# Fitting a minibinder to a helical face of eL30

The binder in this tutorial covers a helical surface of eL30, a protein of the eukaryotic large ribosomal subunit. Exposed tyrosines and leucines lie there among glutamates, a serine and an arginine. The binder, 77 residues long, meets them with two helices.

Target sequence: MVATKKTKKSLESINSRLQLVMKSGKYVLGYKQTLKMIRHGKVKLVILANNCPALRKSEVEYYAMLAKTGVHHYSGNNIELGTACGKYYRVCTLAIIDPGDSDIIRNMPEQTGEK

Starting binder: GDDDDGDDEELVAEYRRVAKRLVRYRRELARERGLDEDEYVRRIMRGFKRFLRRNLAKQRPPGVNEAFFRRVIREVQ

A model of the two together, with the target as the first chain:
Amino acid sequence: MVATKKTKKSLESINSRLQLVMKSGKYVLGYKQTLKMIRHGKVKLVILANNCPALRKSEVEYYAMLAKTGVHHYSGNNIELGTACGKYYRVCTLAIIDPGDSDIIRNMPEQTGEK
Amino acid sequence: GDDDDGDDEELVAEYRRVAKRLVRYRRELARERGLDEDEYVRRIMRGFKRFLRRNLAKQRPPGVNEAFFRRVIREVQ
Repeated sequence: MVATKKTKKSLESINSRLQLVMKSGKYVLGYKQTLKMIRHGKVKLVILANNCPALRKSEVEYYAMLAKTGVHHYSGNNIELGTACGKYYRVCTLAIIDPGDSDIIRNMPEQTGEK
Repeated sequence: GDDDDGDDEELVAEYRRVAKRLVRYRRELARERGLDEDEYVRRIMRGFKRFLRRNLAKQRPPGVNEAFFRRVIREVQ
């Protein structure tokens, strides 16, 4: 028997899970594209940088709430989130449409799978 | 202490843009799906106002009040 499943999930950071989405999944970056995809019902998870302007953050959160889409408040700023996405520019808002091989959605707390 | 008045006007304008986008989106969605547009928009905007009160109370400018939201709904057909 394999030694106790060292939970790969508990050892992975959100950044590692994001990188796998970038390689194997589908996503959009940016505030306008995120709102557009939420409107079309295609978003599984939204990620917001910790320095997203408060009104913009609230707008995205409200759209997500209406669409029953999970929201993760990333602990880093838009530079750190951009780097985590493998980008050379700041990313304030990111929408995951298909997580691909990543378990990022399964590891989100209360929004995923509720109801 | 310094001058905060200019910040309030710009913030109100951003609130207006956000509110207009939400009204337009939900009215279009209601129409596309054959729902009662006016009731749907009013319900969504009431919920949005409550959401903002909970989450942005300290940052919301005084001009973003009930009359403000009524004007936005009227302006977006």

However plausible they look, all structures and binding effects here are computed predictions, not measurements. Each candidate is made from the template, meaning the best design so far, and is compared with it. Edits carry forward only when a candidate becomes the template. Residues belong to the binder unless marked as the target's.

## The contact faces of the two helices

Would you estimate that E14R, R21A and I44V together improve, impair or maintain binding?

Result: They likely impair it severely. In helix 1 of the template, E14 rests against target L55, while R21 forms a hydrogen bond with target Y31 and a salt bridge with target E59. I44, in helix 2, has a backbone hydrogen bond with target Y62. The candidate cannot be placed reliably on the target. Alanine cannot replace arginine's polar links, though any of the edits could be responsible.

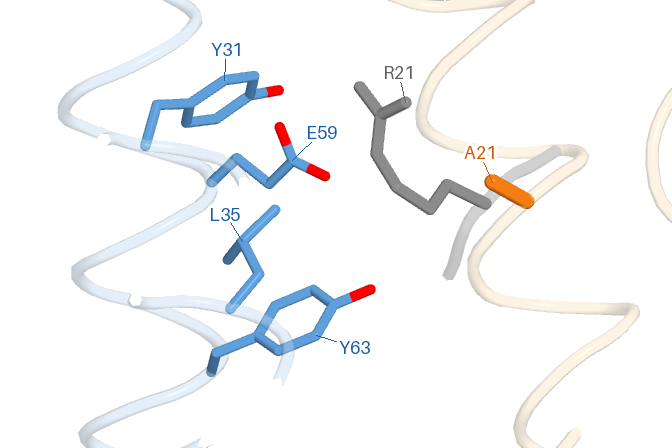
R21A laid onto the template's pose, with the old side chain gray, the new one orange, and target Y31, L35, E59 and Y63 blue. Each close-up shows one of several predicted models, with close polar atoms joined by dashes; the text follows the consensus of the predictions, so the two can differ.

Does a candidate with Y15A, F48E and F51W gain or lose affinity?

Result: It is predicted to lose a great deal. Y15 in helix 1 normally touches target L55, and both helix 2 phenylalanines lie against target Y62. No dependable binding position emerges after the edits. Trading ring surface for an acid near target E59 and E61 looks unfavorable, but that edit is not isolated.

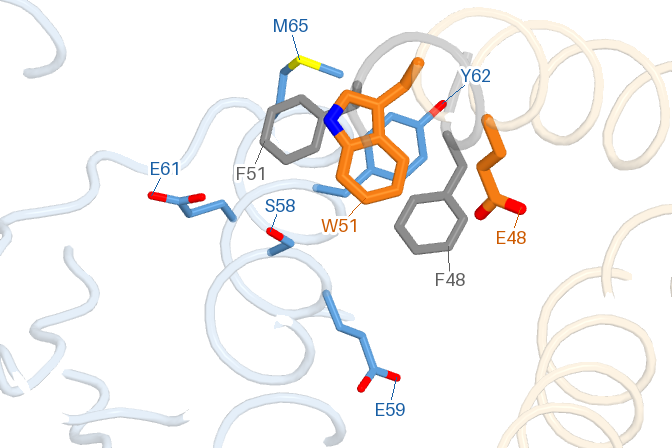
F51W and F48E overlaid on the template's pose, near target S58, E61 and Y62.

If the template acquires only F48K, which way does binding move?

Result: Sharply downward, most likely. F48 presses its ring against target Y62, whereas the lysine candidate finds no convincing fit. This single edit suggests that a flexible, charged chain is a poor substitute for that nonpolar surface.

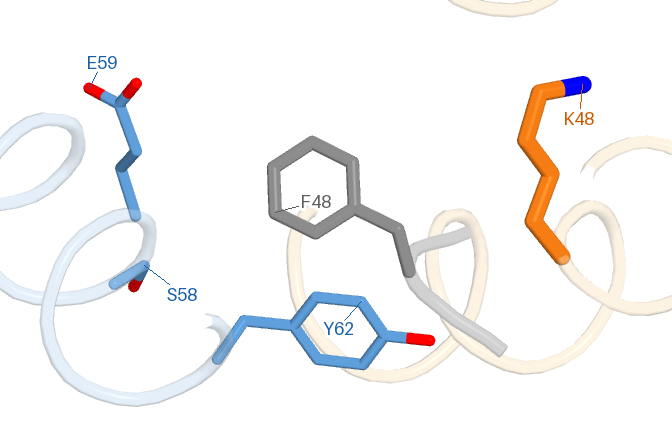
F48K overlaid on the template's pose, with target S58, E59 and Y62.

Should Y15Q be considered a gain-of-binding edit?

Result: No, predicted binding falls steeply. Tyrosine offers target L55 a broad face, and with glutamine the complex becomes uncertain. A smaller, polar amide probably covers the leucine less well.

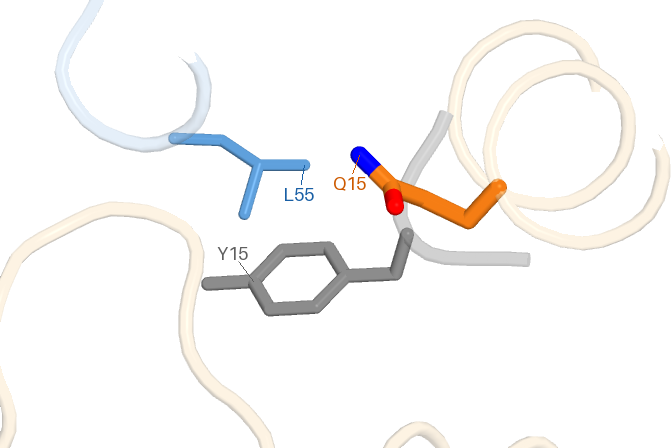
Y15Q superimposed on the template's pose, beside target L55.

Do you expect Y15N, R26L and L56V to improve, impair or maintain binding?

Result: They likely impair it greatly. Y15 and L56 approach target L55 from different helices, while R26 in helix 1 meets target L66. The candidate's placement is unreliable, so its contacts are unknown. Shortening two partners of the same leucine is one plausible cost.

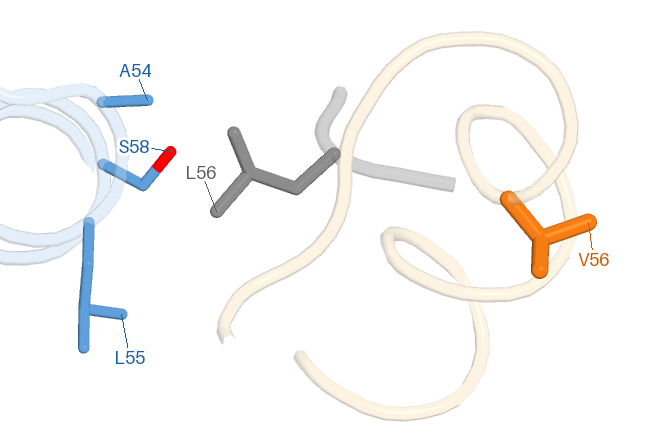
L56V laid onto the template's pose, near target A54, L55 and S58.

Is affinity gained or lost with E14V, V18F and G47H?

Result: Much of it is lost, in the prediction. V18 in helix 1 nestles against target L55 and E59, E14 also meets that leucine, and G47 in helix 2 grazes target Y62. No trustworthy arrangement remains. Rings at two small positions may crowd the interface, although the edits cannot be separated.

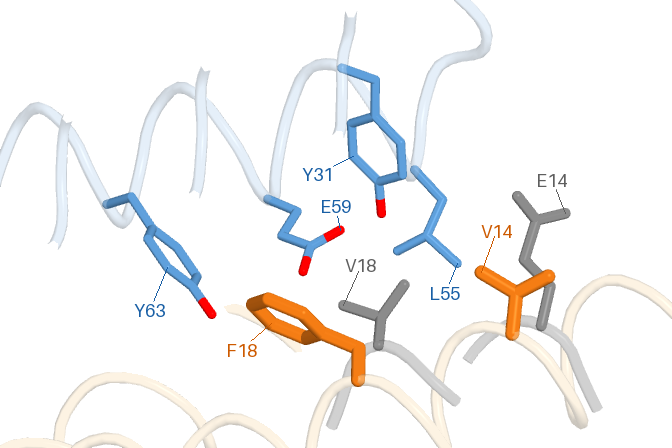
V18F and E14V overlaid on the template's pose, with target Y31, L55 and E59.

Suppose the template takes on R21W, R26K and N55S. Where does binding go?

Result: Far downward, most likely. Tryptophan cannot reproduce the salt bridge from R21 to target E59, which may help explain why the candidate has no clear docking position. The other edits alter a contact with target L66 and, in helix 2, a faint one with target S58.

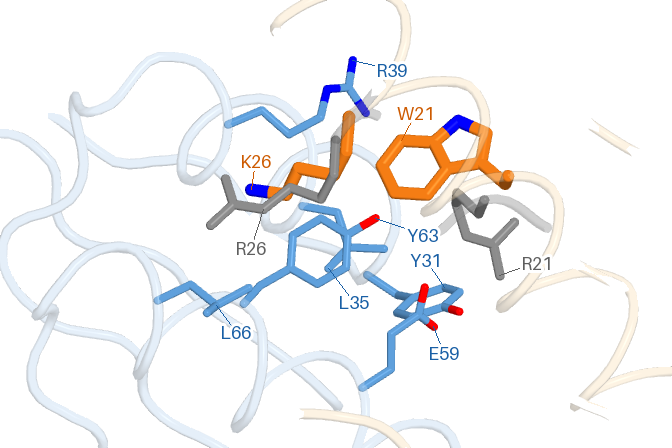
R21W and R26K superimposed on the template's pose, near target Y31, E59 and L66.

## Around target Y62 and Y63

Do L22Y, R26F and F48S add up to a gain in binding?

Result: No, a large loss is predicted. L22 in helix 1 fits against target Y62 and Y63, and F48 also meets target Y62. The candidate cannot be positioned with confidence. Tyrosine may be too bulky at 22, and serine too small and polar at 48.

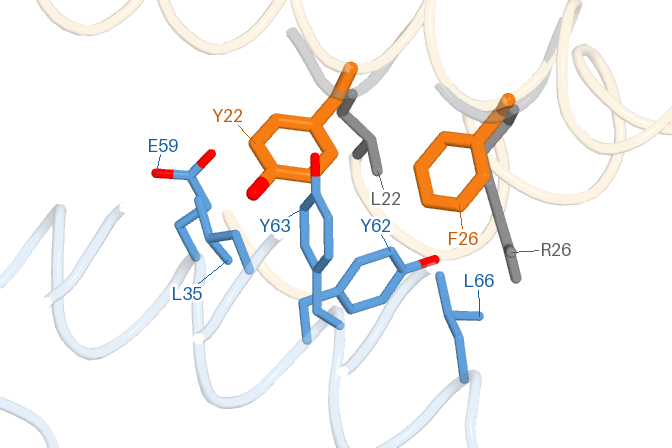
L22Y and R26F laid onto the template's pose, with target Y62, Y63 and L66.

What is your estimate for R26L, F48I and F51H: is binding improved, impaired or maintained?

Result: It is likely maintained, and the template stays. L26 preserves the contact with target L66. I48 still lies against target Y62, though without the backbone hydrogen bond. H51 gives up phenylalanine's contacts with target S58, E61 and M65, but keeps target Y62 and adds a hydrogen bond to it. In this combination, nonpolar bulk at 48 seems to serve without a ring.

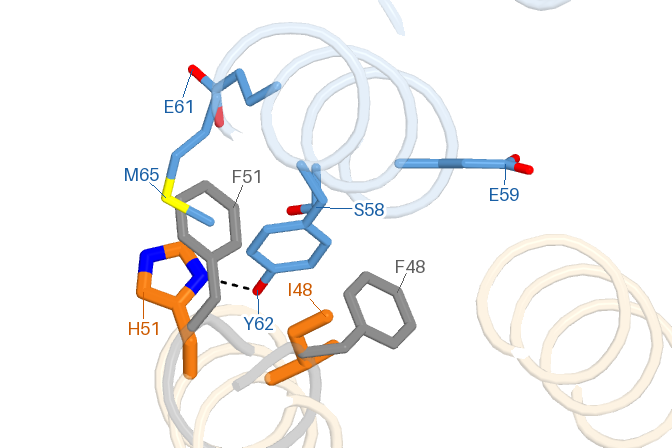
F51H and F48I with target S58, E61, Y62 and M65.

Does the L22Y, R26Q and L56A candidate gain or lose affinity?

Result: It is expected to lose heavily. The replaced side chains meet target Y62 and Y63, target L66 and target L55, respectively, and the new complex is too uncertain to read. L22Y again accompanies a loss, but trimming L56 to alanine could matter as much.

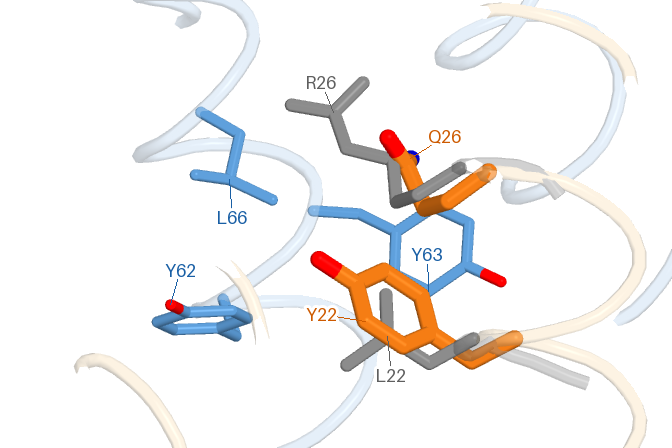
L22Y and R26Q overlaid on the template's pose, beside target Y62, Y63 and L66.

## The rim and the middle of the patch

If the template acquires N55R, in which direction does binding move?

Result: Strongly upward, most likely. N55 in helix 2 only brushes target S58. The longer, positively charged arginine reaches target E61 and forms a salt bridge, the probable source of the gain. R21 also picks up a contact with target L35. This candidate becomes the template.

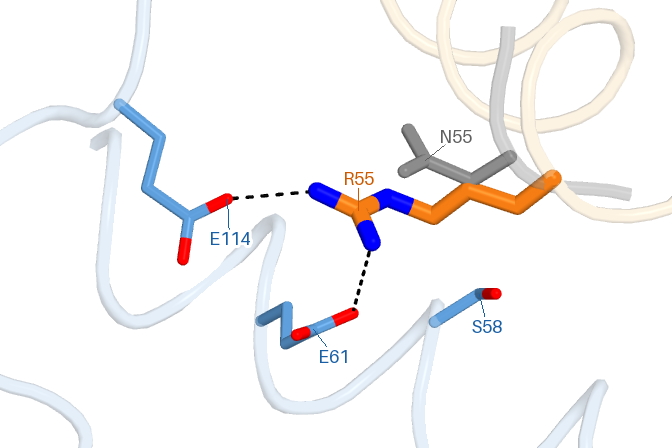
N55R with target S58, E61 and E114.

Should L22V, Y25F and R26A count as a gain-of-binding combination?

Result: Yes, predicted binding improves. All three sit in helix 1. V22 retains leucine's contacts with target Y62 and Y63. F25 keeps target R39 and Y63 and adds target I38 and L66, perhaps because a ring without a hydroxyl settles more easily among nonpolar groups. Position 26 has no persistent contact in either design. Elsewhere, L29 gains target L66 and R21 lets go of target L35. The edits share the credit, and all enter the template.

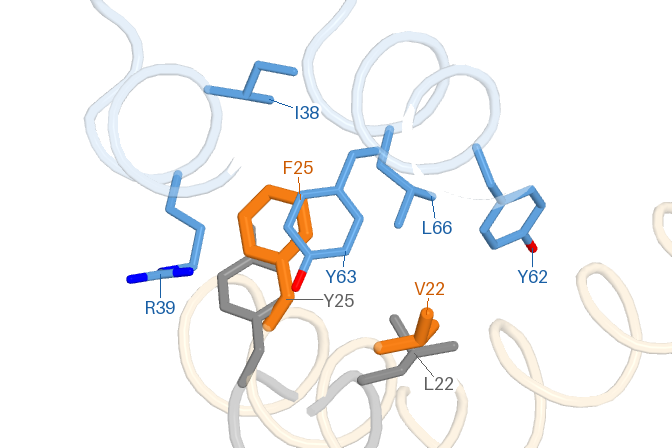
Y25F and L22V among target I38, R39, Y62, Y63 and L66.

Would R21E, F48Q and L56E improve, impair or maintain binding?

Result: They likely impair it badly. E21 puts a negative charge near target E59, where arginine supplies a salt bridge. Q48 hardly reaches target Y62, and E56 exchanges contacts with target A54 and L55 for a glancing one with target S58. F51 and R55 both lose target E61. A26 gains target L66, apparently too little to offset the repulsion and lost packing.

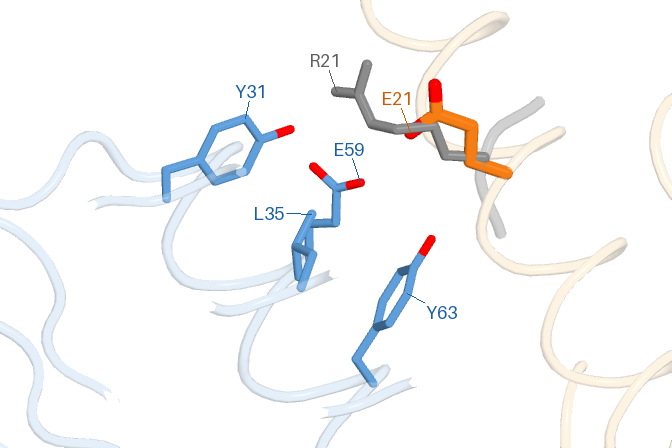
R21E with target Y31, L35, E59 and Y63.

Does V18N alone gain or lose affinity for the target?

Result: It loses a great deal of predicted affinity. Valine sits against target L55 and E59, while the asparagine candidate has no well-defined placement. Since the side chains are similar in size, the likely problem is a polar amide where a branched hydrocarbon fits.

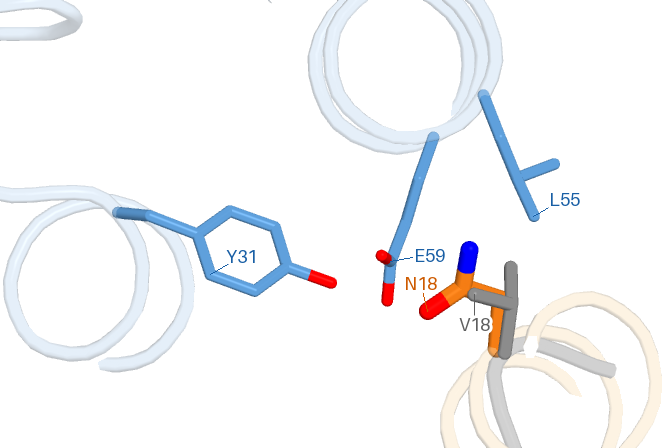
V18N superimposed on the template's pose, near target Y31, L55 and E59.

Imagine adding D7E, I44V and R60M. Which way does binding shift?

Result: Upward, most likely. Like isoleucine, V44 touches target Y62 and L66 and keeps the backbone hydrogen bond with that tyrosine. Position 7 in helix 1 and position 60 in a loop make no lasting target contact before or after. The contacts therefore do not explain the gain. All three edits join the template.

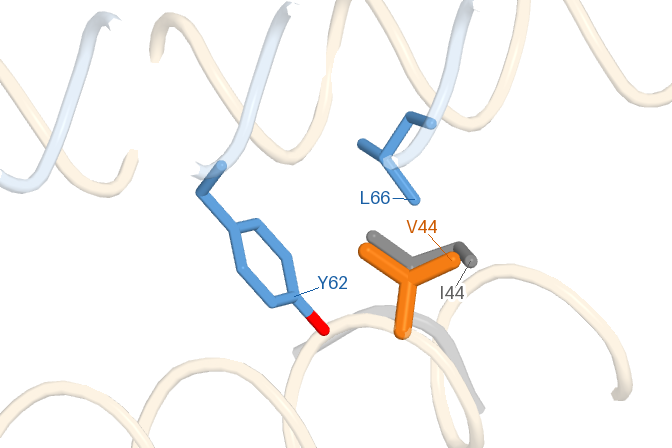
I44V beside target Y62 and L66.

## Charged side chains and their neighbors

Is the R21Y, E28M and R55M candidate a gain-of-binding variant?

Result: No, its computed binding is far weaker. In the template, R21 pairs with target E59, E28 in helix 1 with target R39, and R55 with target E61. Now Y21 simply leans on target Y63, and the methionines only skim the surface. Neutral replacements cannot form salt bridges, which suggests that these pairs matter as a group.

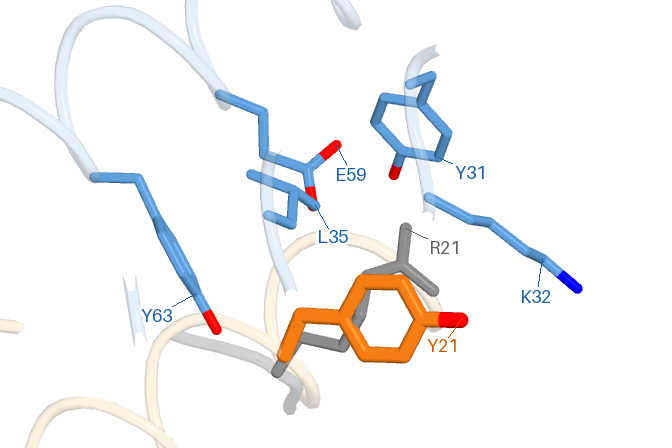
R21Y with target Y31, E59 and Y63.

Would you expect V18A, R33K and F48R to improve, impair or maintain binding?

Result: They likely impair it. A18 loses target L55 and scarcely meets target E59. K33, in helix 1, lacks arginine's hydrogen bond to the backbone of target L66. R48 keeps the links to target Y62 and adds hydrogen bonding to target S58, so the loss may owe more to the other two edits.

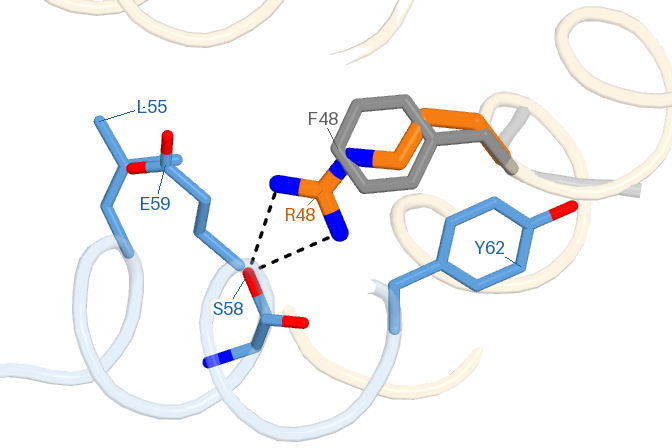
F48R among target L55, S58, E59 and Y62.

With E28S, G47I and L56W, does the binder gain or lose affinity?

Result: A large loss is predicted. Serine removes the charge that pairs with target R39. Isoleucine adds bulk where glycine passes close to target Y62, and tryptophan enlarges a leucine fitted against target A54 and L55. Crowding is plausible, but with no reliable model of the complex the cause stays open.

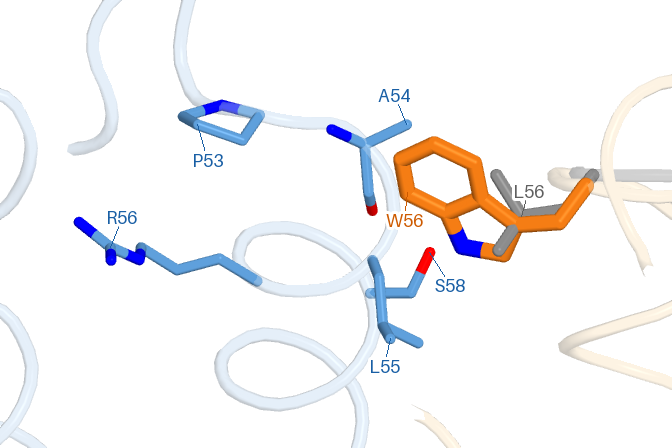
L56W laid onto the template's pose, near target A54, L55 and S58.

If the template acquires R55K, where does binding move?

Result: Probably nowhere; it stays about level. Lysine preserves the salt bridge with target E61, suggesting that either long, positive side chain can serve. The pairing of E28 with target R39 disappears without an evident net cost. The template keeps R55.

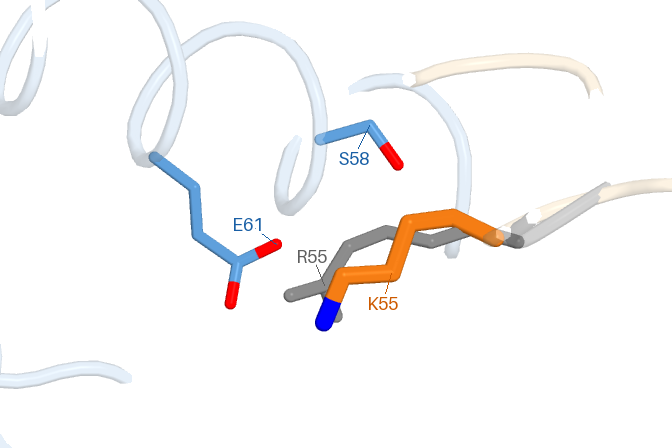
R55K with target S58 and E61.

## The whole interface

The best design overall carries D7E, L22V, Y25F, R26A, I44V, N55R and R60M. It is predicted to bind far better than the starting binder, and its interface is modelled with confidence.

Final binder: GDDDDGEDEELVAEYRRVAKRVVRFARELARERGLDEDEYVRRVMRGFKRFLRRRLAKQMPPGVNEAFFRRVIREVQ

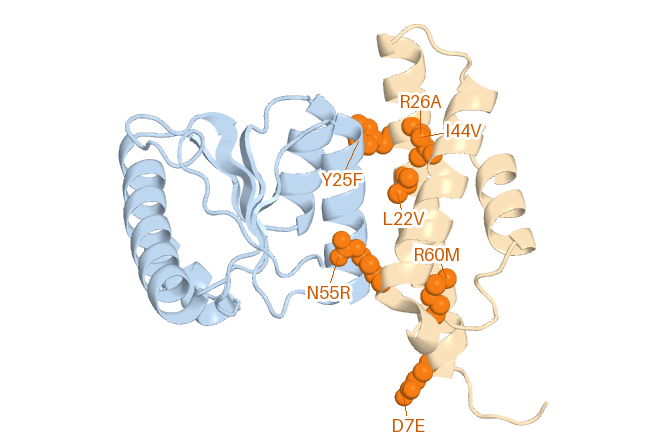
The whole final complex, with the target pale blue, the binder pale orange and the side chains that differ from the start as orange spheres.

The predictions favor close, largely nonpolar cover for the target's leucines and tyrosines. Around target L55, that means an aromatic ring at 15, a compact hydrophobic side chain at 18 and probably leucine at 56. Across target Y62, Y63 and L66, they favor modest aliphatic residues at 22 and 44, phenylalanine at 25, nonpolar bulk at 48 and a ring at 51. Several of these preferences rest on grouped edits.

They also favor complementary charges beside that patch. The clearest case is arginine or lysine at 55, facing target E61. Arginine at 21, facing target E59, also appears worth keeping, while the pair between E28 and target R39 seems less critical.

On this computed evidence, avoid polar amides at 15 and 18, lysine at 48, and acids facing the target's glutamates. Be cautious, too, about small polar residues at 48 and added bulk at 18, 22, 47 and 56, which appear only in combinations predicted to weaken binding.